The target is a TrmB family transcriptional regulator from Salinigranum.

Target sequence, whose residues take no prefix below: MTQLAAPTTQSTTVDPLPSAIDSASAKLVYLYLDTVGPTTITELSAALDMRMLGLYSVLDTLASDGLVDSEGETYFLA

Starting antibody Fv, numbered sequentially along its heavy (H:) and light (L:) chains: VH: EVQLVESGGGLVQPGGSLRLSCAASGFTFSDYTMSWVRQAPGKGLEWVSVINKGGNTYYADSVKGRFTISRHNSKNTLYLQMNSLRAEDTAVYYCARGKSRMDVWGQGTTVTVSS VL: DIVMTQSPSFLSASVGDRVTITCRASQGIGFRLAWYQQKPGKAPKLLIYAAYLLASGVPSRFSGSGSGTEFTLTISSLQPEDFATYYCQQWRYNSPITFGQGTKLEIK

A model of the two together, with the target as the first chain:
């Protein structure tokens, strides 16, 4: 059972994560972008302590599900 | 070079039907989510429908069950089938590329629903 | 549905002024906000997406800020071509896309 952390920056409620997000890594990336906003791949890797290849794989999956978009190396919720 | 051109607007009676088309050029149409947005005379923008690149469709509550969005990727064309039209559907209808950032818009086609 | 409320609905300003327009969401939308400019008889033009990212070709005098429920569009030094109607738009997951009612910016 995964317990999601409450957003720390501005939200007064925690929205349910989209049901399509199955892995803990994907949930973490999604929640980070929801909380922090547009973030570069380098910043994501450093902040989440994730290897670049794994992070690209997670972001690719989220993008194919229509949940994440990007411009250059900056990622944001779609 | 990137261009969207709407067509198929016109005058129609309440309860009638109309099919809008949006011809896309200058980009790989099948790679993009596409939207319909409308604007009643003198009013603001209202989202109507979106179709994702995988074909999933979503609708505003005001048109759900009456309008059907579709796409034909090999023809680079987006469609909006509008049935059971009402006076409140009177608007300029725009097609737009995207949903979270609609970065290309057509010029619009006018639909007037009136007796 | 998430209601987007813009403030003010109408604004009169002079060339060179700093202008701010506010958009408030009825529920938290994170950073899922875009700003559009529309001139009479024309289609809308994207200015800002993801709350603060500047769209291609948009002058740097335009900027966006905010998150959650409160957002601003700022024009740092108003130019003659900036007189238009401005709309915010949200796309929160599993909710219908909605626009604000618009802010008309006119020359003083």
């Amino acid at each position: 059972m995964t317990q999601l952390a409450a957003p720390t920056t501005q939200s007064t409620t925690v929205d349910p994560l989209p049901s399509a997000i199955d892995s803990a890594s994907a949930k973490l990336v999604y929640l980070y972008l929801d909380t922090v906003g547009p973030t570069t791949i380098t910043e994501l890797s450093a902040a989440l302590d994730m290897r670049m290849l794994g992070l690209y794989s997670v972001l690719d999956t989220l993008a194919s599900d229509g949940l994440v978009d990007s411009e250059g190396e900056t990622y944001f919720l779609a | 070079e990137v261009q969207l051109v709407e067509s198929g607007g016109g005058l129609v009676q309440p309860g009638g039907s109309l099919r809008l088309s949006c011809a896309a050029s200058g980009f790989t149409f099948s790679d993009y989510t596409m939207s319909w947005v409308r604007q009643a005379p003198g009013k603001g923008l209202e989202w109507v429908s979106v179709i994702n690149k995988g074909g999933n469709t979503y609708y505003a509550d005001s048109v759900k069950g009456r309008f059907t969005i579709s796409r034909h990727n090999s023809k680079n064309t987006l469609y909006l089938q509008m049935n059971s039209l009402r006076a409140e559907d009177t608007a300029v209808y725009y097609c737009a590329r995207g949903k979270s950032r609609m970065d290309v818009w057509g010029q619009g086609t006018t639909v007037t629903v009136s007796s | 549905d998430i209601v987007m409320t813009q403030s003010p609905s109408f604004l009169s300003a002079s060339v060179g002024d700093r202008v701010t327009i506010t958009c408030r969401a009825s529920q938290g939308i994170g950073f899922r906000l875009a700003w559009y400019q529309q001139k009479p008889g024309k289609a809308p033009k994207l200015l800002i997406y993801a709350a603060y990212l500047l769209a291609s070709g948009v002058p740097s005098r335009f900027s966006g800020s905010g998150s959650g429920t409160e957002f601003t569009l700022t024009i740092s030094s108003l130019q003659p071509e900036d007189f238009a109607t401005y709309y915010c738009q949200q796309w929160r997951y599993n909710s219908p896309i909605t626009f604000g009612q618009g802010t008309k910016l006119e020359i003083k």

All structures and binding outcomes here are computed predictions, and none has been tested by experiment.

## Mutant 1

What does L:W91F do in CDR-L3?

Result: Predicted affinity increases. Tryptophan rests against A78, the target's last residue, and hydrogen-bonds to its backbone. Phenylalanine keeps only the packing, suggesting that ring fit matters more than that bond. This mutant becomes the current lead.

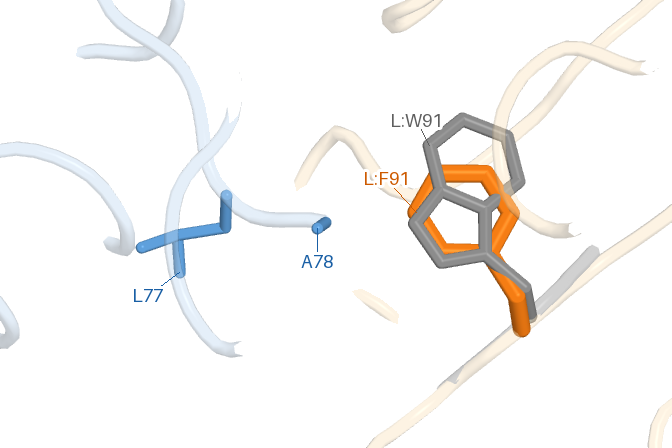
L:W91F beside L77 and A78, with the old side chain gray, the new one orange and target residues blue. Throughout, dashed lines are the polar contacts of just the one model drawn; the discussion ignores those that don't recur across predictions.

## Mutant 2

How does H:R101Y fare in CDR-H3?

Result: It is predicted to diminish binding and is dropped. Arginine forms salt bridges with D69 and E71 and a hydrogen bond to the S70 backbone. Tyrosine keeps the F76 contact and hydrogen-bonds to D69, but lacks the charge this acidic strand appears to favor. H:S100 also leaves A78, while H:K99 gains a bond to the G66 backbone.

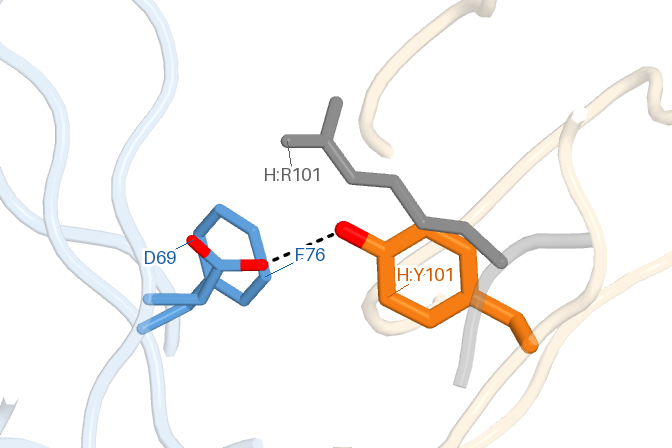
H:R101Y near D69 and F76, with the old binder overlaid on the new pose.

## Mutant 3

What follows from L:R32Q in CDR-L1?

Result: The edit is predicted to stabilize the complex and joins the current lead. Arginine's hydrogen bond to Y30 and salt bridge with D34 disappear, but glutamine stays against L77 and bonds to the A78 backbone. L:R92 takes over pairing with D34, which probably offsets the lost charge.

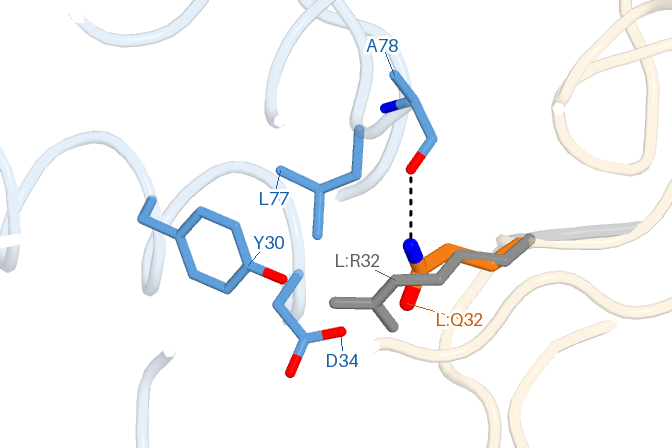
L:R32Q with Y30, D34, L77 and A78.

## Mutant 4

What happens when L:F31Y in CDR-L1 accompanies L:R92I in CDR-L3?

Result: Predicted affinity decreases, so neither is kept. Tyrosine covers V36, G37 and P38 as phenylalanine does. Isoleucine gives up the salt bridges with D15 and D34, making it the likelier cause, though it is not tested alone. L:Q32 also loses its A78 bond, while H:K99 gains one to G66.

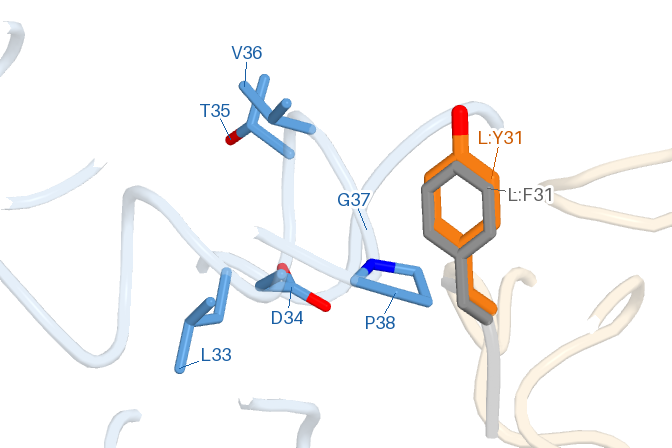
L:F31Y beside target residues L33 through P38.

## Mutant 5

Does H:K99R in CDR-H3 make a difference?

Result: Predicted binding is about the same, and the current lead stays. Lysine only grazes G66 and A78, and arginine only A78, so neither seems to contribute much.

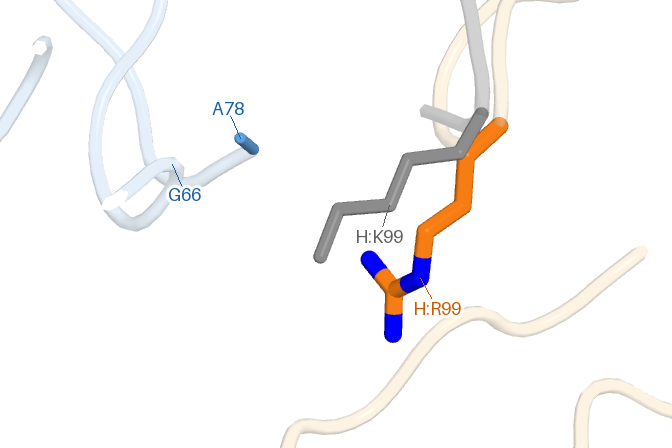
H:K99R near G66 and A78.

## Mutant 6

How about L:F31Y together with L:Y93F in CDR-L3?

Result: The pair leaves predicted affinity essentially unchanged and is not adopted. L:Y31 adds a hydrogen bond to the V36 backbone, and L:F93 extends its contact from P18 to P16 and L17. Both positions remain aromatic, and the extra contacts bring no clear net benefit.

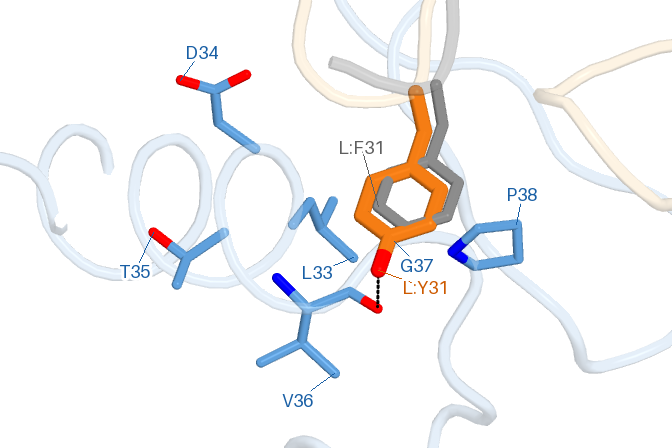
L:F31Y alongside the stretch from L33 to P38.

## Mutant 7

What do L:Q27L and L:F31A, both in CDR-L1, do?

Result: They are predicted to diminish binding sharply and are discarded. Neither residue at L:27 engages the target steadily. Alanine loses V36 and merely brushes G37 and P38, so the missing ring is the probable cause. New contacts from H:K99 to A78 and H:S100 to D69 do not compensate.

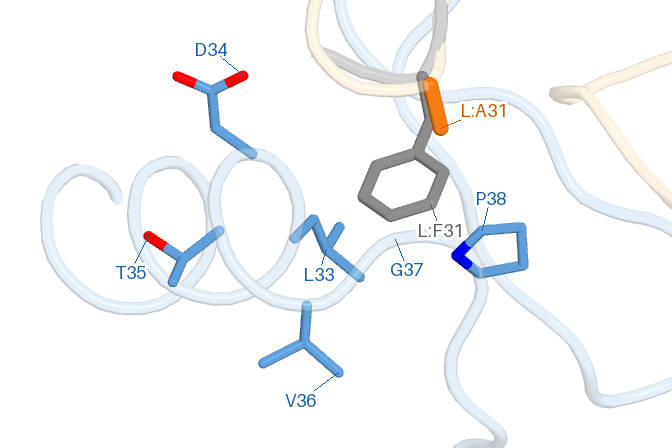
L:F31A facing target residues L33 through P38.

## Mutant 8

How does the framework edit L:Y49R turn out?

Result: Predicted affinity decreases steeply, and the edit is dropped. Tyrosine lies against F76, whereas arginine pairs with E71. H:R101 loses both E71 and its S70 backbone bond, so the new salt bridge seems to displace an existing one while sacrificing aromatic packing.

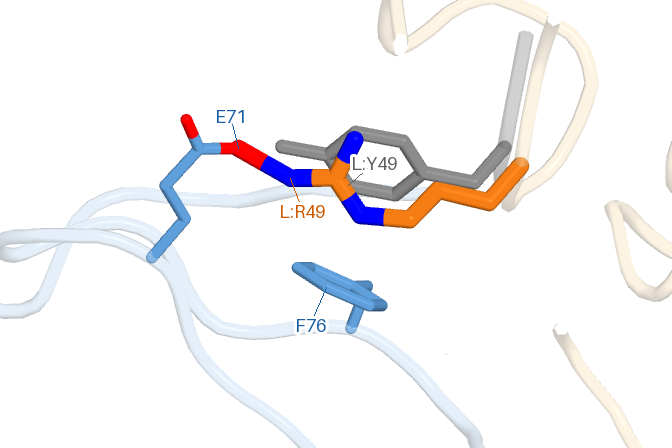
L:Y49R with E71 and F76.

## Mutant 9

What comes of combining H:K99A and L:Y49G?

Result: The combination is predicted to destabilize the complex greatly, and neither edit is kept. Alanine removes only glancing contacts with G66 and A78. Glycine leaves nothing to meet F76, probably the larger loss, and H:R101 again loses its S70 bond.

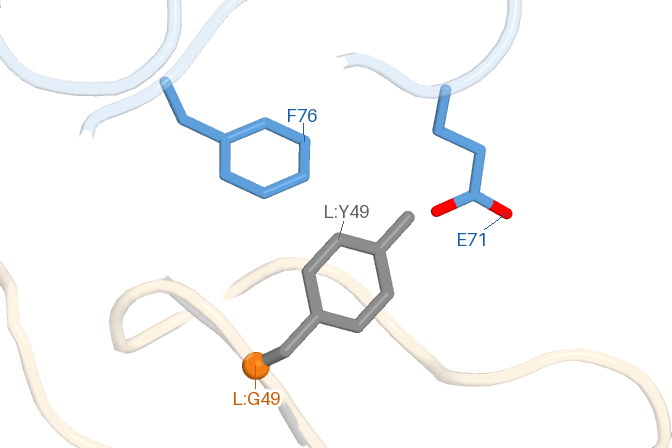
L:Y49G near E71 and F76.

## Mutant 10

What is the effect of H:T33Y in CDR-H1 with L:Y52L in CDR-L2?

Result: Together they are predicted to boost binding, and both enter the current lead. H:Y33 just reaches D65 and G66, where threonine has no steady contact. L:L52 meets P38 more lightly than tyrosine does, and L:A50 loses P38. These contacts do not explain the gain, and neither edit can be credited alone.

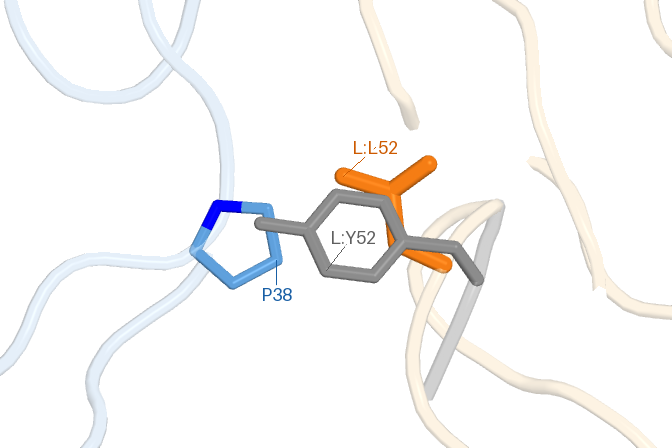
L:Y52L next to P38.

## Mutant 11

Where does L:F91L take the design?

Result: Predicted affinity decreases, so phenylalanine stays. Leucine scarcely reaches A78, which the ring contacts well. With tryptophan also less favorable, this spot seems to suit a medium-sized aromatic side chain.

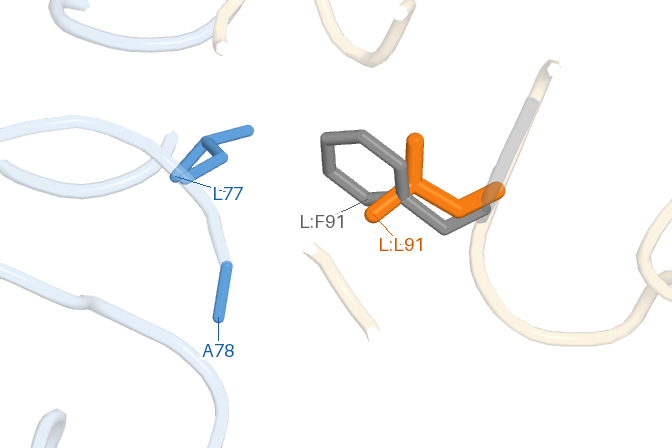
L:F91L beside L77 and A78.

## Mutant 12

How do L:Q32I and L:Y93V fare together?

Result: They are predicted to destabilize the complex severely and are rejected. In the current lead, L:Q32 contacts L77 and bonds to the A78 backbone, while L:Y93 bonds to the P16 backbone and rests against P18 and Y30. Neither new side chain can hydrogen-bond, which may matter. However, the mutant cannot be placed reliably on the target, so its contacts and each edit's share are unknown.

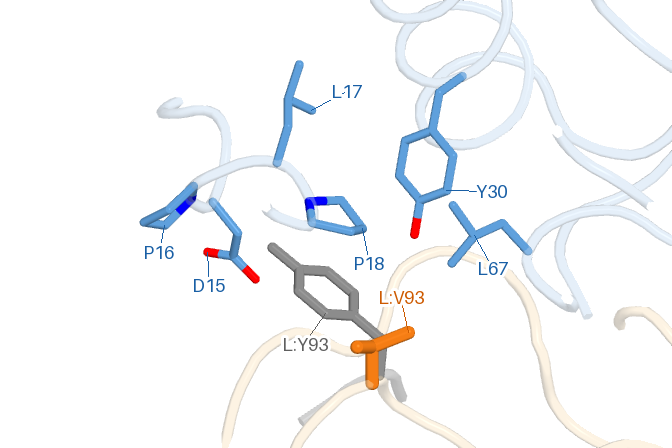
L:Y93V overlaid on the earlier design's pose, with D15 through P18, Y30 and L67.

## Mutant 13

What does L:Y49W do?

Result: It is predicted to diminish binding greatly and is not kept. Tryptophan contacts E71 and F76 just as tyrosine does, while L:Y93 trades its P16 bond for contact with L67. The contacts hardly explain so large a drop; the bulkier ring may fit poorly.

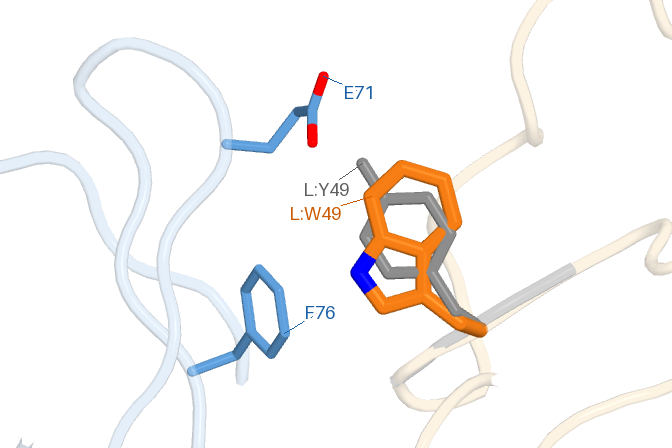
L:Y49W against E71 and F76.

## Mutant 14

What does L:F31Y do on its own?

Result: Predicted affinity holds about steady, and the current lead stays. Tyrosine retains V36, G37 and P38 and adds the V36 backbone bond, so the ring appears to do the work. This further points to L:R92I as the liability in mutant 4, although that mutant comes from an earlier lead.

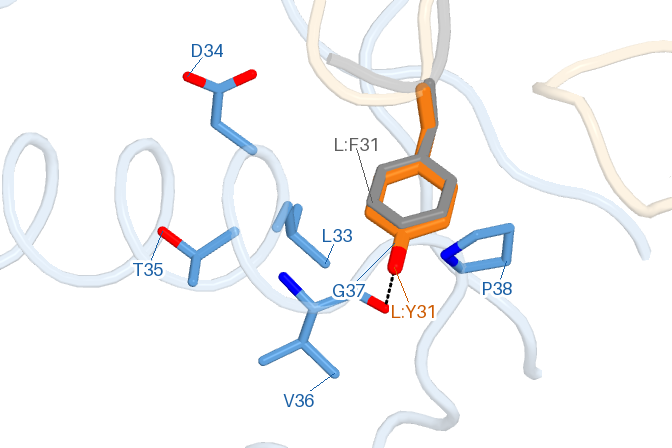
L:F31Y with target residues L33 through P38.

## Mutant 15

How does the complex respond to L:Y49D?

Result: Predicted affinity decreases sharply, and tyrosine stays. Aspartate holds neither E71 nor F76, and the binder shifts. H:R101 loses S70 and E71, and H:S100 loses A78. Repulsion from E71 may compound the loss of the ring.

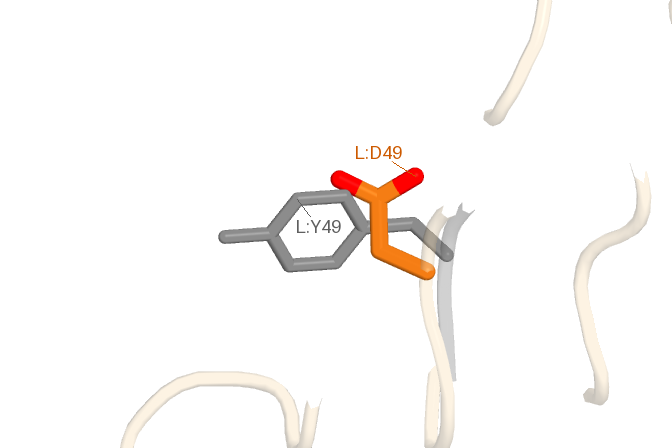
L:Y49D with the old binder overlaid on the new pose and no target residue close enough to draw.

## Mutant 16

What happens with H:R101A?

Result: The edit is predicted to destabilize the complex and is dropped. Alanine cannot replace the salt bridges with D69 and E71 or the S70 backbone bond. As with tyrosine, losing the long, positive side chain is the likely reason.

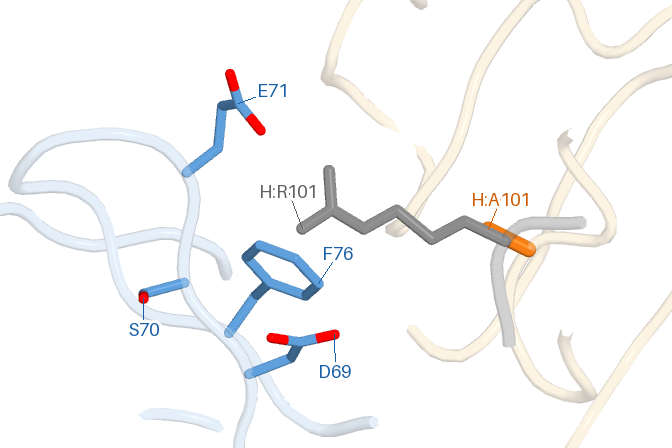
H:R101A with D69, S70, E71 and F76.

## The final design

The best design is mutant 10, which carries H:T33Y, L:R32Q, L:Y52L and L:W91F. It is predicted to bind far better than the start, with a confidently modelled interface.

Final sequence: VH: EVQLVESGGGLVQPGGSLRLSCAASGFTFSDYYMSWVRQAPGKGLEWVSVINKGGNTYYADSVKGRFTISRHNSKNTLYLQMNSLRAEDTAVYYCARGKSRMDVWGQGTTVTVSS VL: DIVMTQSPSFLSASVGDRVTITCRASQGIGFQLAWYQQKPGKAPKLLIYAALLLASGVPSRFSGSGSGTEFTLTISSLQPEDFATYYCQQFRYNSPITFGQGTKLEIK

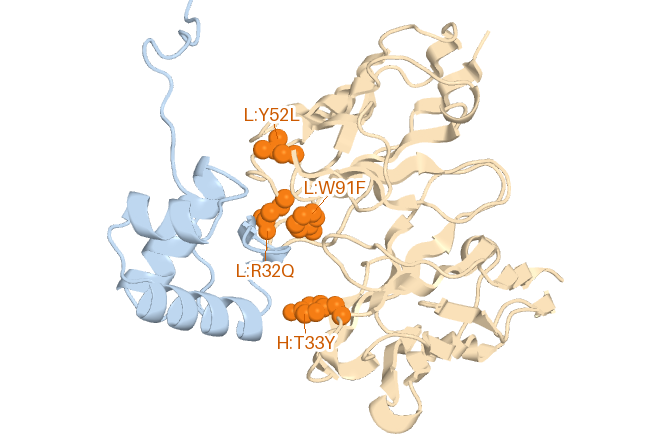
The final complex, with the target pale blue, the binder pale orange and side chains that differ from the start as orange spheres.

## What does this target want from a binder?

The predictions favor positive charge at two acidic patches: H:R101 for D69 and E71, and probably L:R92 for D15 and D34. They favor tyrosine at L:49 against E71 and F76, with L:A50 and L:L53 also meeting F76. At the target's end, they prefer phenylalanine at L:91 against A78, and glutamine over arginine at L:32, where it contacts L77 and bonds to the A78 backbone.

Either phenylalanine or tyrosine suits L:31, over V36 through P38, and apparently L:93, near P18. H:Y33 and L:L52 are supported only as a pair.

The predictions argue against replacing L:Y49, removing the charge at H:101, or shrinking L:91 to leucine. Paired edits also caution against losing L:R92, the L:31 ring, or L:Q32 and L:Y93 together. An added hydrogen bond or salt bridge does not guarantee better predicted binding, especially when it displaces an existing contact.